Side-chain changes in a nanobody designed against a treble clef zinc finger protein

The target is a treble clef zinc finger domain-containing protein from Bacillus pseudomycoides, or possibly one domain of it.

Target sequence: MKKSFYDWCIENNKEHFLAEWDHEQNEDLEIKEIGYGSNKNAWWIGRCNHQWISTIKNRVRGNGCPICYEANGRKIAQILFYEMKIISQSKSLFY

Starting nanobody, numbered sequentially along the chain: QVQLQESGGGSVQAGGSLRLSCVASGSIFRILLMDWYRQAPGKQRELVAGINLRGNTTYGDFVKGRFTISRDNAKNTVYLQMDSLKPEDTAVYYCAAVAETSSGRVRLYWGHGTQVTVSS

A model of the two together, with the target as the first chain:
């Protein structure tokens, strides 16, 4: 018997994934029957208050809100670019 | 179908302690996860602590051992013991629960919040 997303979350201390399940948008999906490896799309509402769509499998793999991920990626890239620019100048007035 | 009620908030001097309680009531089969969040004016809501059915706990980084979450499953109650309080801990504290109802529905529920004020 394939393990449901519901059971997988409980067994793996991932109950916060159940908190992110958008019950209104997912009313045609059964959280207790859909497999944790399912490629079906579901709607999520993160603790960040963003809404997104992604597969059950993708959420189980640890991929969360793409809006927050994209924003963090841009911040990190900007920091690294700025530091590389300082290093290439060798001695910068901007420290 | 499920209601959460916080209590135990109030005013305290820096260095003091408070114990928050959250009682869940309604048509409950079981409560899978109980969390405390906080929100100060002008700030984003942030996770303070959480505890699941097996007693696995999570704490926000700012807690740094000062707060302890626990639960009494027989009473559907979660507690947050807050020690070594700082003025920065001033916020409204919200209880949240992922609960399975007696009809088998799984939902996230929120309390109304309780004010915690820490004076320097």
């Amino acid at each position: 018997m394939k393990k449901s997303f519901y059971d997988w979350c409980i067994e793996n201390n991932k109950e916060h994934f159940l908190a992110e399940w958008d019950h209104e948008q997912n009313e045609d999906l059964e959280i207790k029957e859909i497999g944790y490896g399912s490629n079906k799309n579901a709607w999520w509402i993160g603790r960040c208050n963003h809404q997104w769509i992604s597969t059950i499998k993708n959420r189980v793999r640890g991929n969360g809100c793409p809006i927050c991920y994209e924003a963090n990626g841009r911040k990190i890239a900007q920091i690294l670019f700025y530091e590389m620019k300082i290093i290439s100048q060798s001695k910068s007035l901007f420290y | 179908q499920v209601q959460l009620q916080e209590s135990g908030g109030g005013s305290v001097q820096a260095g003091g302690s408070l114990r928050l309680s959250c009682v869940a009531s309604g048509s409950i089969f079981r409560i899978l996860l109980m969390d405390w969040y906080r929100q100060a004016p002008g700030k984003q809501r942030e996770l303070v602590a959480g505890i699941n059915l097996r007693g696995n706990t999570t704490y926000g980084d700012f807690v740094k051992g000062r707060f302890t979450i626990s639960r009494d499953n027989a009473k559907n109650t979660v507690y947050l013991q807050m020690d070594s309080l700082k003025p920065e801990d001033t916020a409204v504290y919200y209880c949240a629960a992922v609960a399975e109802t007696s009809s088998g529905r799984v939902r996230l529920y929120w309390g109304h919040g309780t004010q915690v004020t820490v004076s320097s």

All structures and changes in binding are computed, and none has been confirmed by measurement.

Trial 1. The binder receives R30Y in CDR1 and V98I in CDR3. R30 hydrogen-bonds to target Y6, and V98 rests against target A19. The predicted consequence for complex formation is a gain, and this variant becomes the parent sequence. Y30 only grazes Y6, while the larger I98 reaches target E15 and H16 as well as A19. The binder settles into a shifted position, where its R54 meets target I10 and its R105 lies against target H23 and forms a salt bridge with target E24. Binder L32, L33 and N52 give up packing against target Y6, H16 and E15, respectively. The benefit may come from this rearrangement and cannot be assigned to either change.

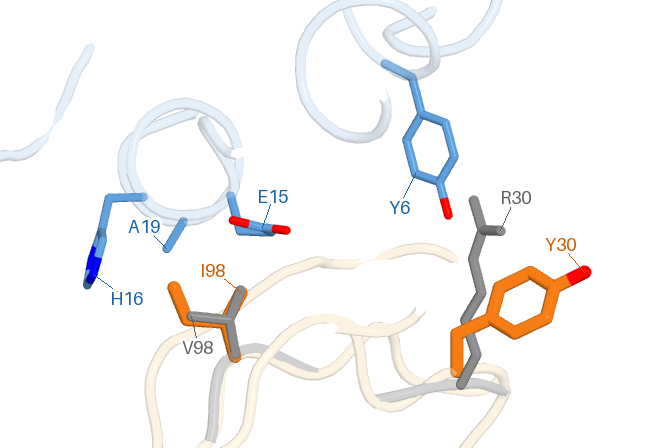
V98I and R30Y near target Y6, E15, H16 and A19, with the old binder laid onto the new pose, old side chains in gray, new ones in orange and target residues in blue. In every panel, a dashed line is a polar contact in that particular model; some don't hold up in repeat predictions, and the text doesn't count them.

Trial 2. The change is V106N in CDR3. The valine side chain sits against target L18, and its backbone hydrogen-bonds to target H23. The variant is predicted to be a much weaker binder than the parent sequence, which is retained. Asparagine keeps both contacts, so no missing interaction explains the loss. A likely cause is that a polar amide gives up favorable interactions with water when it lies against a leucine, a cost that valine does not pay.

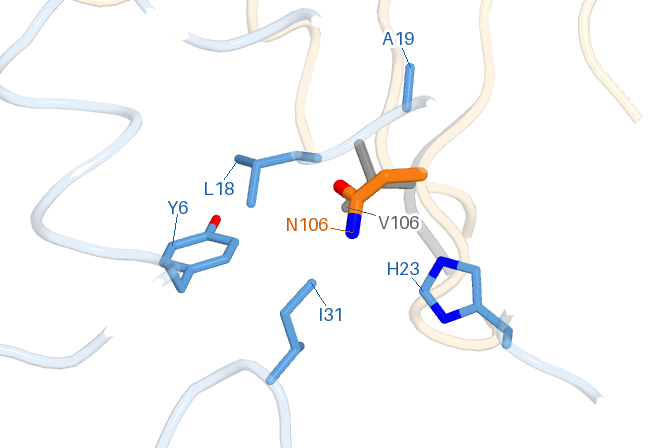
V106N with target Y6, L18, A19, H23 and I31.

Trial 3. I98V restores the original valine, and R107H alters another CDR3 position. I98 touches target E15, H16 and A19, whereas R107 only brushes A19. The computed effect on binding is favorable, and the pair is carried forward. V98 keeps E15 and A19 but no longer reaches H16, and H107 lightly touches target A19 and H23. Binder R105 also loses its salt bridge to target E24. These contacts do not account for the improvement, and the share of each change is unknown.

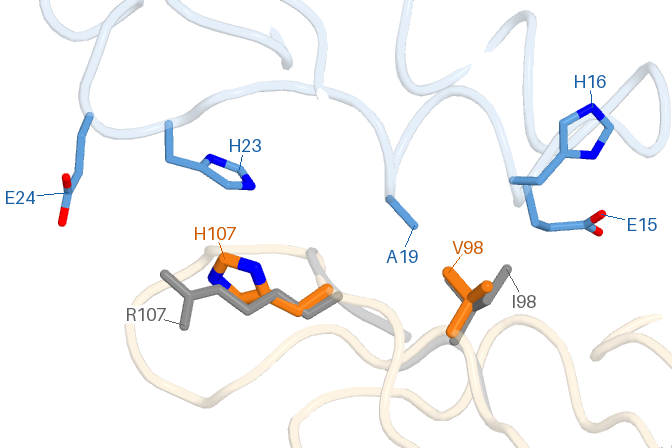
I98V and R107H with target E15, H16, A19, H23 and E24.

Trial 4. N52Y in CDR2 is combined with V98T. N52 hydrogen-bonds to target N13 and E15 and also packs against E15, while V98 contacts E15 and A19. For complex formation, the prediction is a large loss, and the parent sequence stands. Y52 lies across target N13, E15 and H16 and hydrogen-bonds to H16, but both original hydrogen bonds are gone. T98 exchanges E15 for target L18, and binder L108 leaves target R47. A compact amide probably fits the polar groups of N13 and E15 better than a bulky ring does, although the added hydroxyl at position 98 could also contribute.

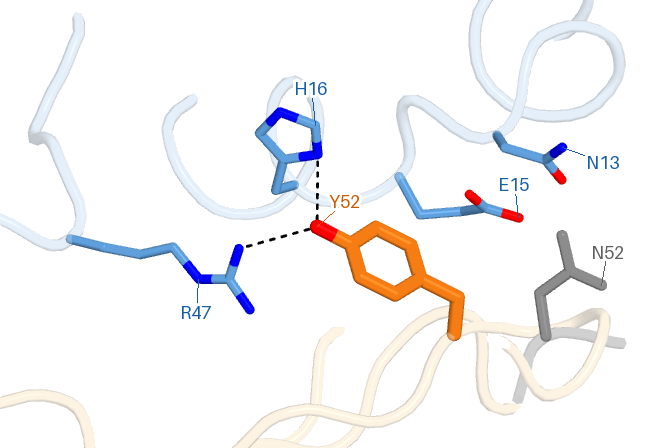
N52Y with target N13, E15, H16 and R47.

Trial 5. R105E and H107S are made together in CDR3. R105 leans on target H23, and H107 makes only glancing contact with target A19 and H23. This variant is expected to bind more weakly than the parent sequence and is set aside. E105 still touches H23, S107 just grazes A19, and binder L32 loses target I10. Removing a positive charge near the acidic target E24 may be unfavorable even without a salt bridge, but the serine cannot be excluded as the cause.

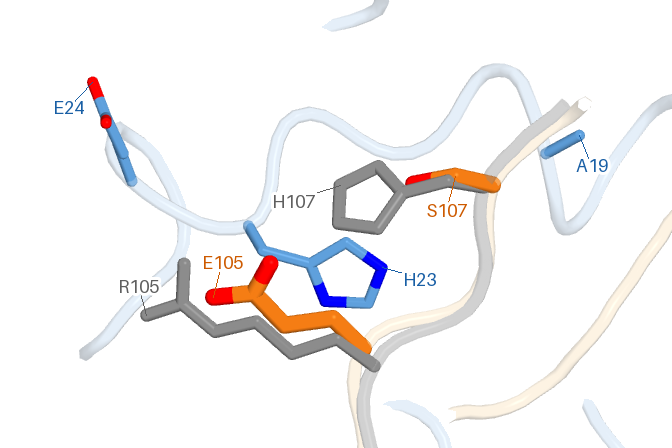
R105E and H107S with target A19, H23 and E24.

Trial 6. V98I returns, now with R105D. In the parent sequence, V98 contacts target E15 and A19, and R105 contacts target H23. The modelled effect on binding is strongly unfavorable, so neither change is kept. I98 again adds target H16, and D105 stays against H23. Because isoleucine was part of a predicted gain in trial 1, suspicion falls more on replacing the arginine. Trial 3 improved on removing that isoleucine, however, so both changes may carry a cost.

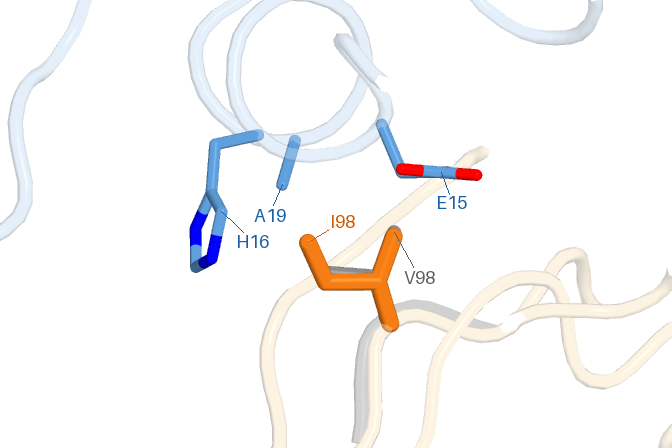
V98I with target E15, H16 and A19.

Trial 7. L32V in CDR1 is paired with R105L. L32 lies against target I10 and E15, and R105 against target H23. The computed consequence is a large loss in binding, and the parent sequence is unchanged. V32 keeps both neighbors and adds target Y6, but L105 finds no lasting contact, and the binder moves. Binder Y30, L47 and V98 gain contacts with target Y6, R47 and L18, respectively. Meanwhile, binder R54 loses its hydrogen bond to the backbone of target E11, V98 leaves E15, and V106 leaves L18. The new contacts apparently do not compensate, and either change could have caused the shift.

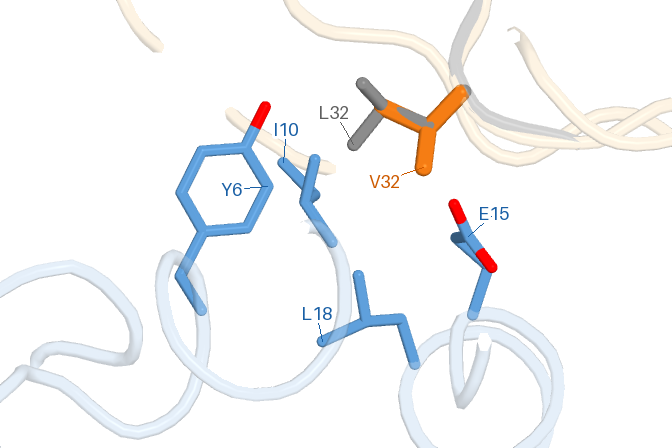
L32V with target Y6, I10, E15 and L18, the old binder laid onto the new pose.

Trial 8. The single change is E100R in CDR3. E100 packs against target Y6, hydrogen-bonds to it, and forms a salt bridge with target K32. The variant is predicted to bind far more weakly than the parent sequence and is dropped. No reliable bound arrangement emerges, so its contacts cannot be described. A carboxylate can both accept a hydrogen bond from tyrosine and pair with lysine. Arginine does neither, and would probably also be repelled by K32.

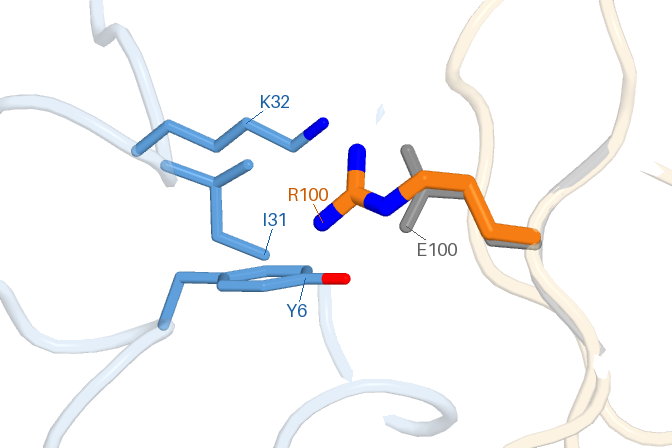
E100R with target Y6, I31 and K32, the variant laid onto the earlier design's pose.

Trial 9. N52D is tested together with E100R. N52 hydrogen-bonds to target N13 and E15, and E100 engages target Y6 and K32. The predicted effect is strongly unfavorable, and the parent sequence remains. Again the binder cannot be placed with confidence. Aspartate lacks the amide that can donate a hydrogen bond to E15, and it brings like charges together. Since E100R already causes a large loss alone, however, this trial cannot show whether N52D does harm.

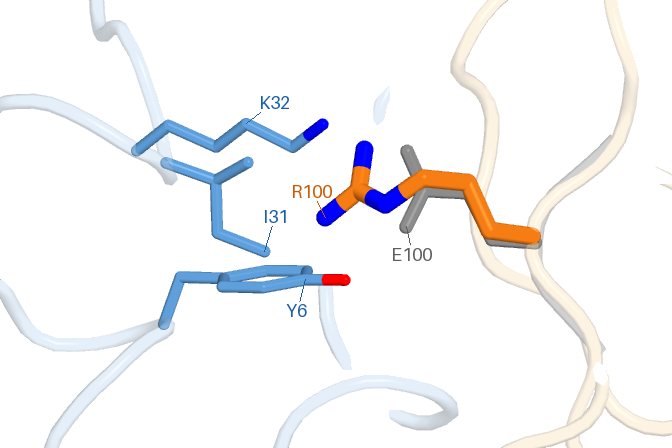
E100R with target Y6, I31 and K32, the variant laid onto the earlier design's pose.

Trial 10. E100I puts a branched hydrocarbon in place of the glutamate that bonds to target Y6 and K32. The modelled consequence for complex formation is a large loss, and the change is not kept. The bound position is once more uncertain. Isoleucine carries no charge to repel K32, so repulsion alone cannot explain both substitutions at this site. The simpler inference is that the glutamate's own hydrogen bond and salt bridge are needed.

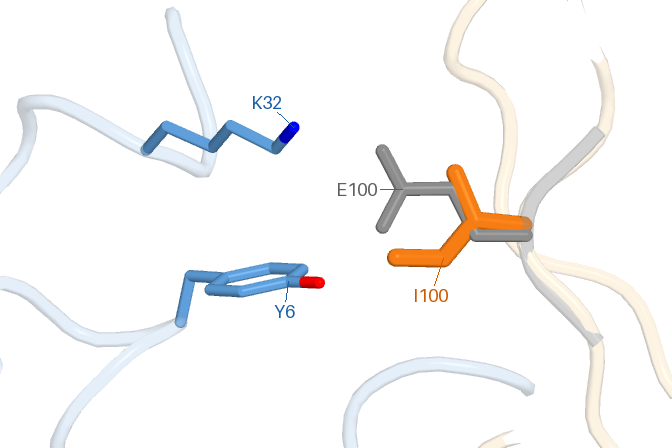
E100I with target Y6 and K32, the variant laid onto the earlier design's pose.

Trial 11. H107P replaces a residue that only skims target A19 and H23. The variant is expected to be a far weaker binder than the parent sequence, which stays in place. It yields no dependable model of the complex. Proline restricts the backbone and removes its amide hydrogen, which may distort CDR3 beside V106, whose backbone bonds to target H23. A position with little contact may thus still matter for the shape of a loop.

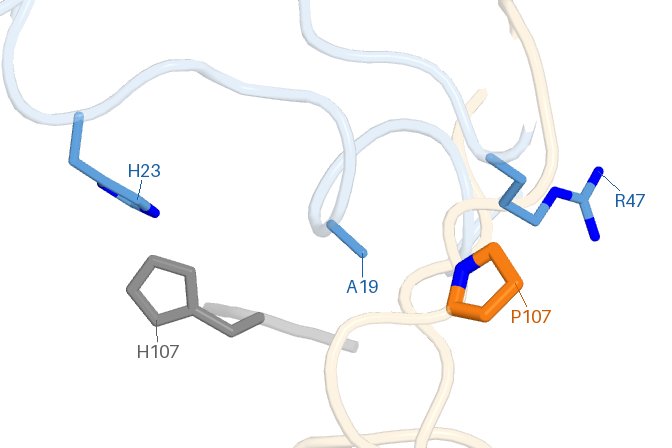
H107P with target A19, H23 and R47, the variant laid onto the earlier design's pose.

Trial 12. H107Y and L108N alter neighboring CDR3 residues. H107 lightly touches target A19 and H23, and L108 rests on target R47. The computed effect on binding is unfavorable, and the pair is discarded. Y107 packs against H23, while N108 moves to A19 and hydrogen-bonds to its backbone. The binder shifts, so that its L32, D35 and R45 gain contacts with target Y6, R47 and N49, respectively, the one to R47 being a salt bridge. Binder L32 and V98 both leave target E15, and R54 loses the backbone of target E11. As in trial 7, new contacts seem not to repay a looser hold on this target helix.

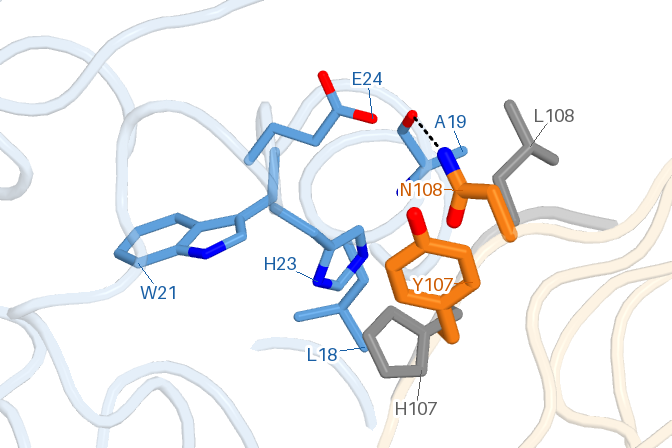
L108N and H107Y with target L18, A19, W21, H23 and E24, the old binder laid onto the new pose.

Trial 13. The change is V106Q, at the valine that packs against target L18 and bonds through its backbone to target H23. The predicted consequence is a large loss in binding, so valine stays. Glutamine preserves the backbone hydrogen bond but does not pack against L18. The binder shifts, and its R54 again loses the backbone of target E11. Both amides tried at position 106 fare poorly with the backbone bond intact, which suggests that the site needs a nonpolar side chain.

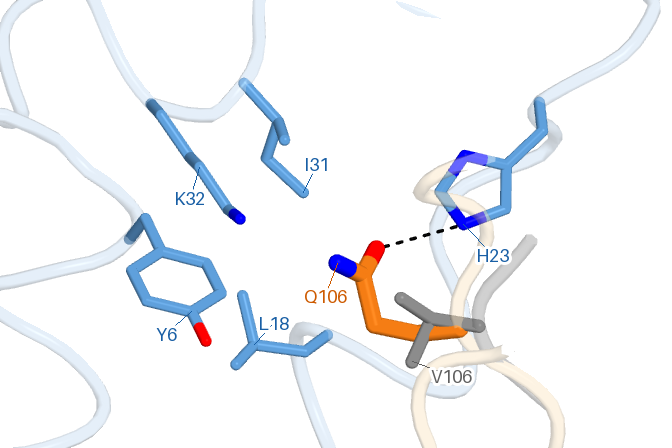
V106Q with target Y6, L18, H23, I31 and K32, the old binder laid onto the new pose.

Trial 14. N52Y is now paired with R105T. N52 supplies hydrogen bonds to target N13 and E15, and R105 lies against target H23. The variant is modelled as a much weaker binder than the parent sequence and is not carried forward. No trustworthy pose is obtained. The result fits a preference for asparagine at 52 and arginine at 105, but does not separate the two.

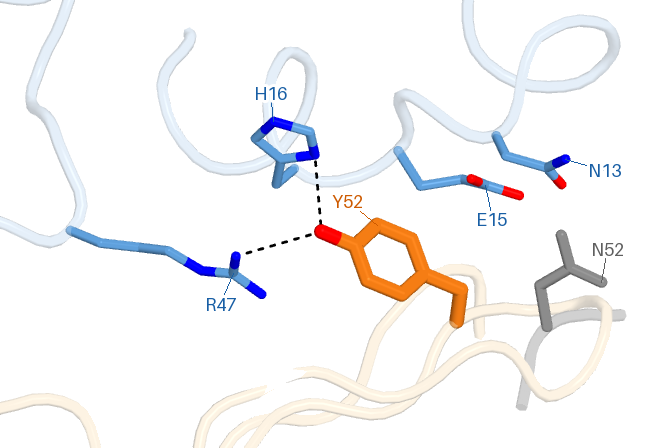
N52Y with target N13, E15, H16 and R47.

Trial 15. D35E lengthens an acidic CDR1 side chain by one methylene group. D35 formed a salt bridge with target R47 in the starting design, but has no stable target contact in the parent sequence. The predicted effect on binding is favorable, and the variant becomes the new parent sequence. E35 packs against target H16 and hydrogen-bonds to it. Binder L108 also gains contact with H16, and binder N56 with target N13. Since the charge is unchanged, the gain probably comes from the extra reach, which brings the carboxylate to the histidine ring.

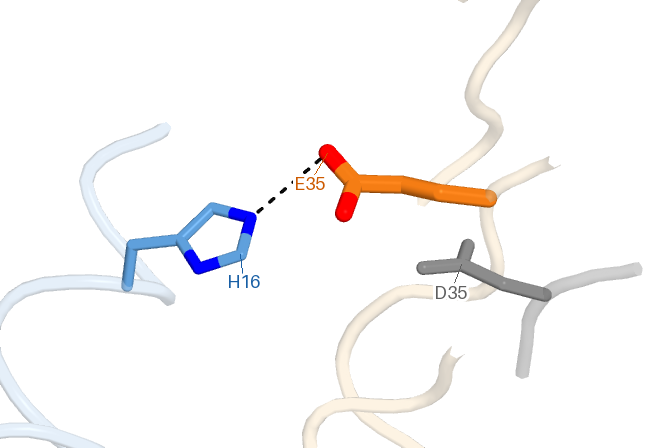
D35E with target H16.

Trial 16. L33Y in CDR1 is combined with R105Y. L33 sits against target E15 and H16, and R105 against target H23. The computed consequence for complex formation is a large loss, and the parent sequence is kept. Both tyrosines retain their predecessors' contacts, but the binder shifts. Its E35 stops packing against H16, its N52 loses the hydrogen bond to E15, and its R54 loses the one to the backbone of target I10. A ring at position 33 may crowd these neighbors, although the loss of R105 could also be responsible.

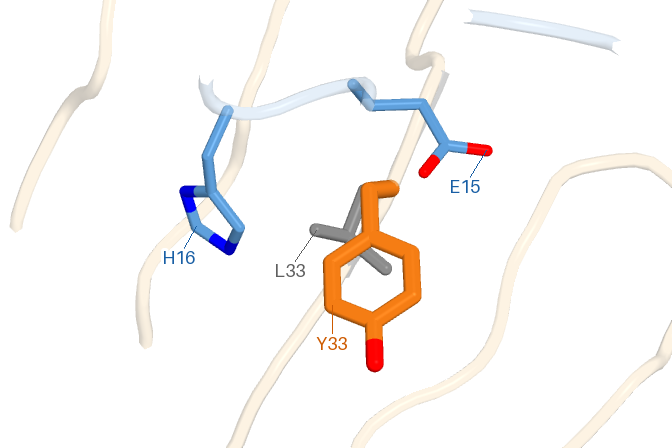
L33Y with target E15 and H16.

The best design is the variant from trial 15, which differs from the start by R30Y, D35E and R107H. It is predicted to bind far better than the starting nanobody, and its interface is modelled with confidence.

Final sequence: QVQLQESGGGSVQAGGSLRLSCVASGSIFYILLMEWYRQAPGKQRELVAGINLRGNTTYGDFVKGRFTISRDNAKNTVYLQMDSLKPEDTAVYYCAAVAETSSGRVHLYWGHGTQVTVSS

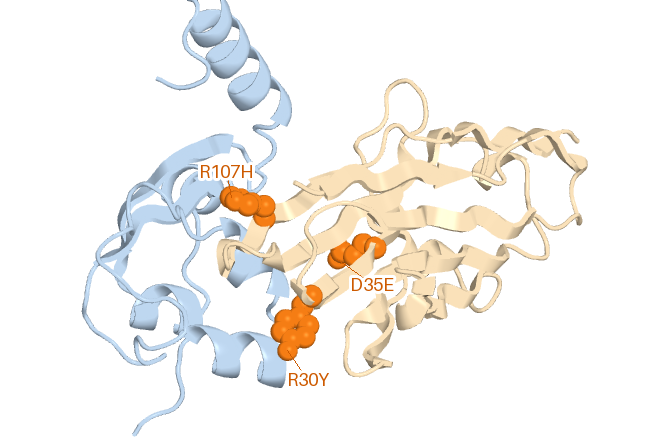
The whole final complex, with the target in pale blue, the binder in pale orange and the side chains that differ from the start as orange spheres.

The predictions favor a binder that holds the target's helical surface from Y6 to A19 with well-placed polar groups and aliphatic side chains of modest size. Single changes give the clearest support to three binder positions. Glutamate at 35 reaches target H16, glutamate at 100 engages target Y6 and K32, and nonpolar valine at 106 covers target L18 while its backbone bonds to target H23.

The remaining preferences rest on paired changes or on modelled contacts alone. Binder N52, R54 and N56 meet target N13, with N52 also bonding to target E15 and R54 to the backbone of target I10 and E11. Binder L32, L33, V98 and L108 together cover target I10, E15, H16, A19 and R47, and framework Y37 hydrogen-bonds to R47. Arginine appears preferable at binder position 105, beside target H23, since every variant that replaces it has weaker predicted binding, though always with a second change. Y30 and H107 belong to the best design, but neither has been shown to help alone.

The predictions argue against losing the carboxylate at binder position 100, placing an amide at 106 or placing proline at 107, and less certainly against tyrosine at 33 or 52. They also disfavor changes that add contacts while pulling binder R54 away from the target backbone.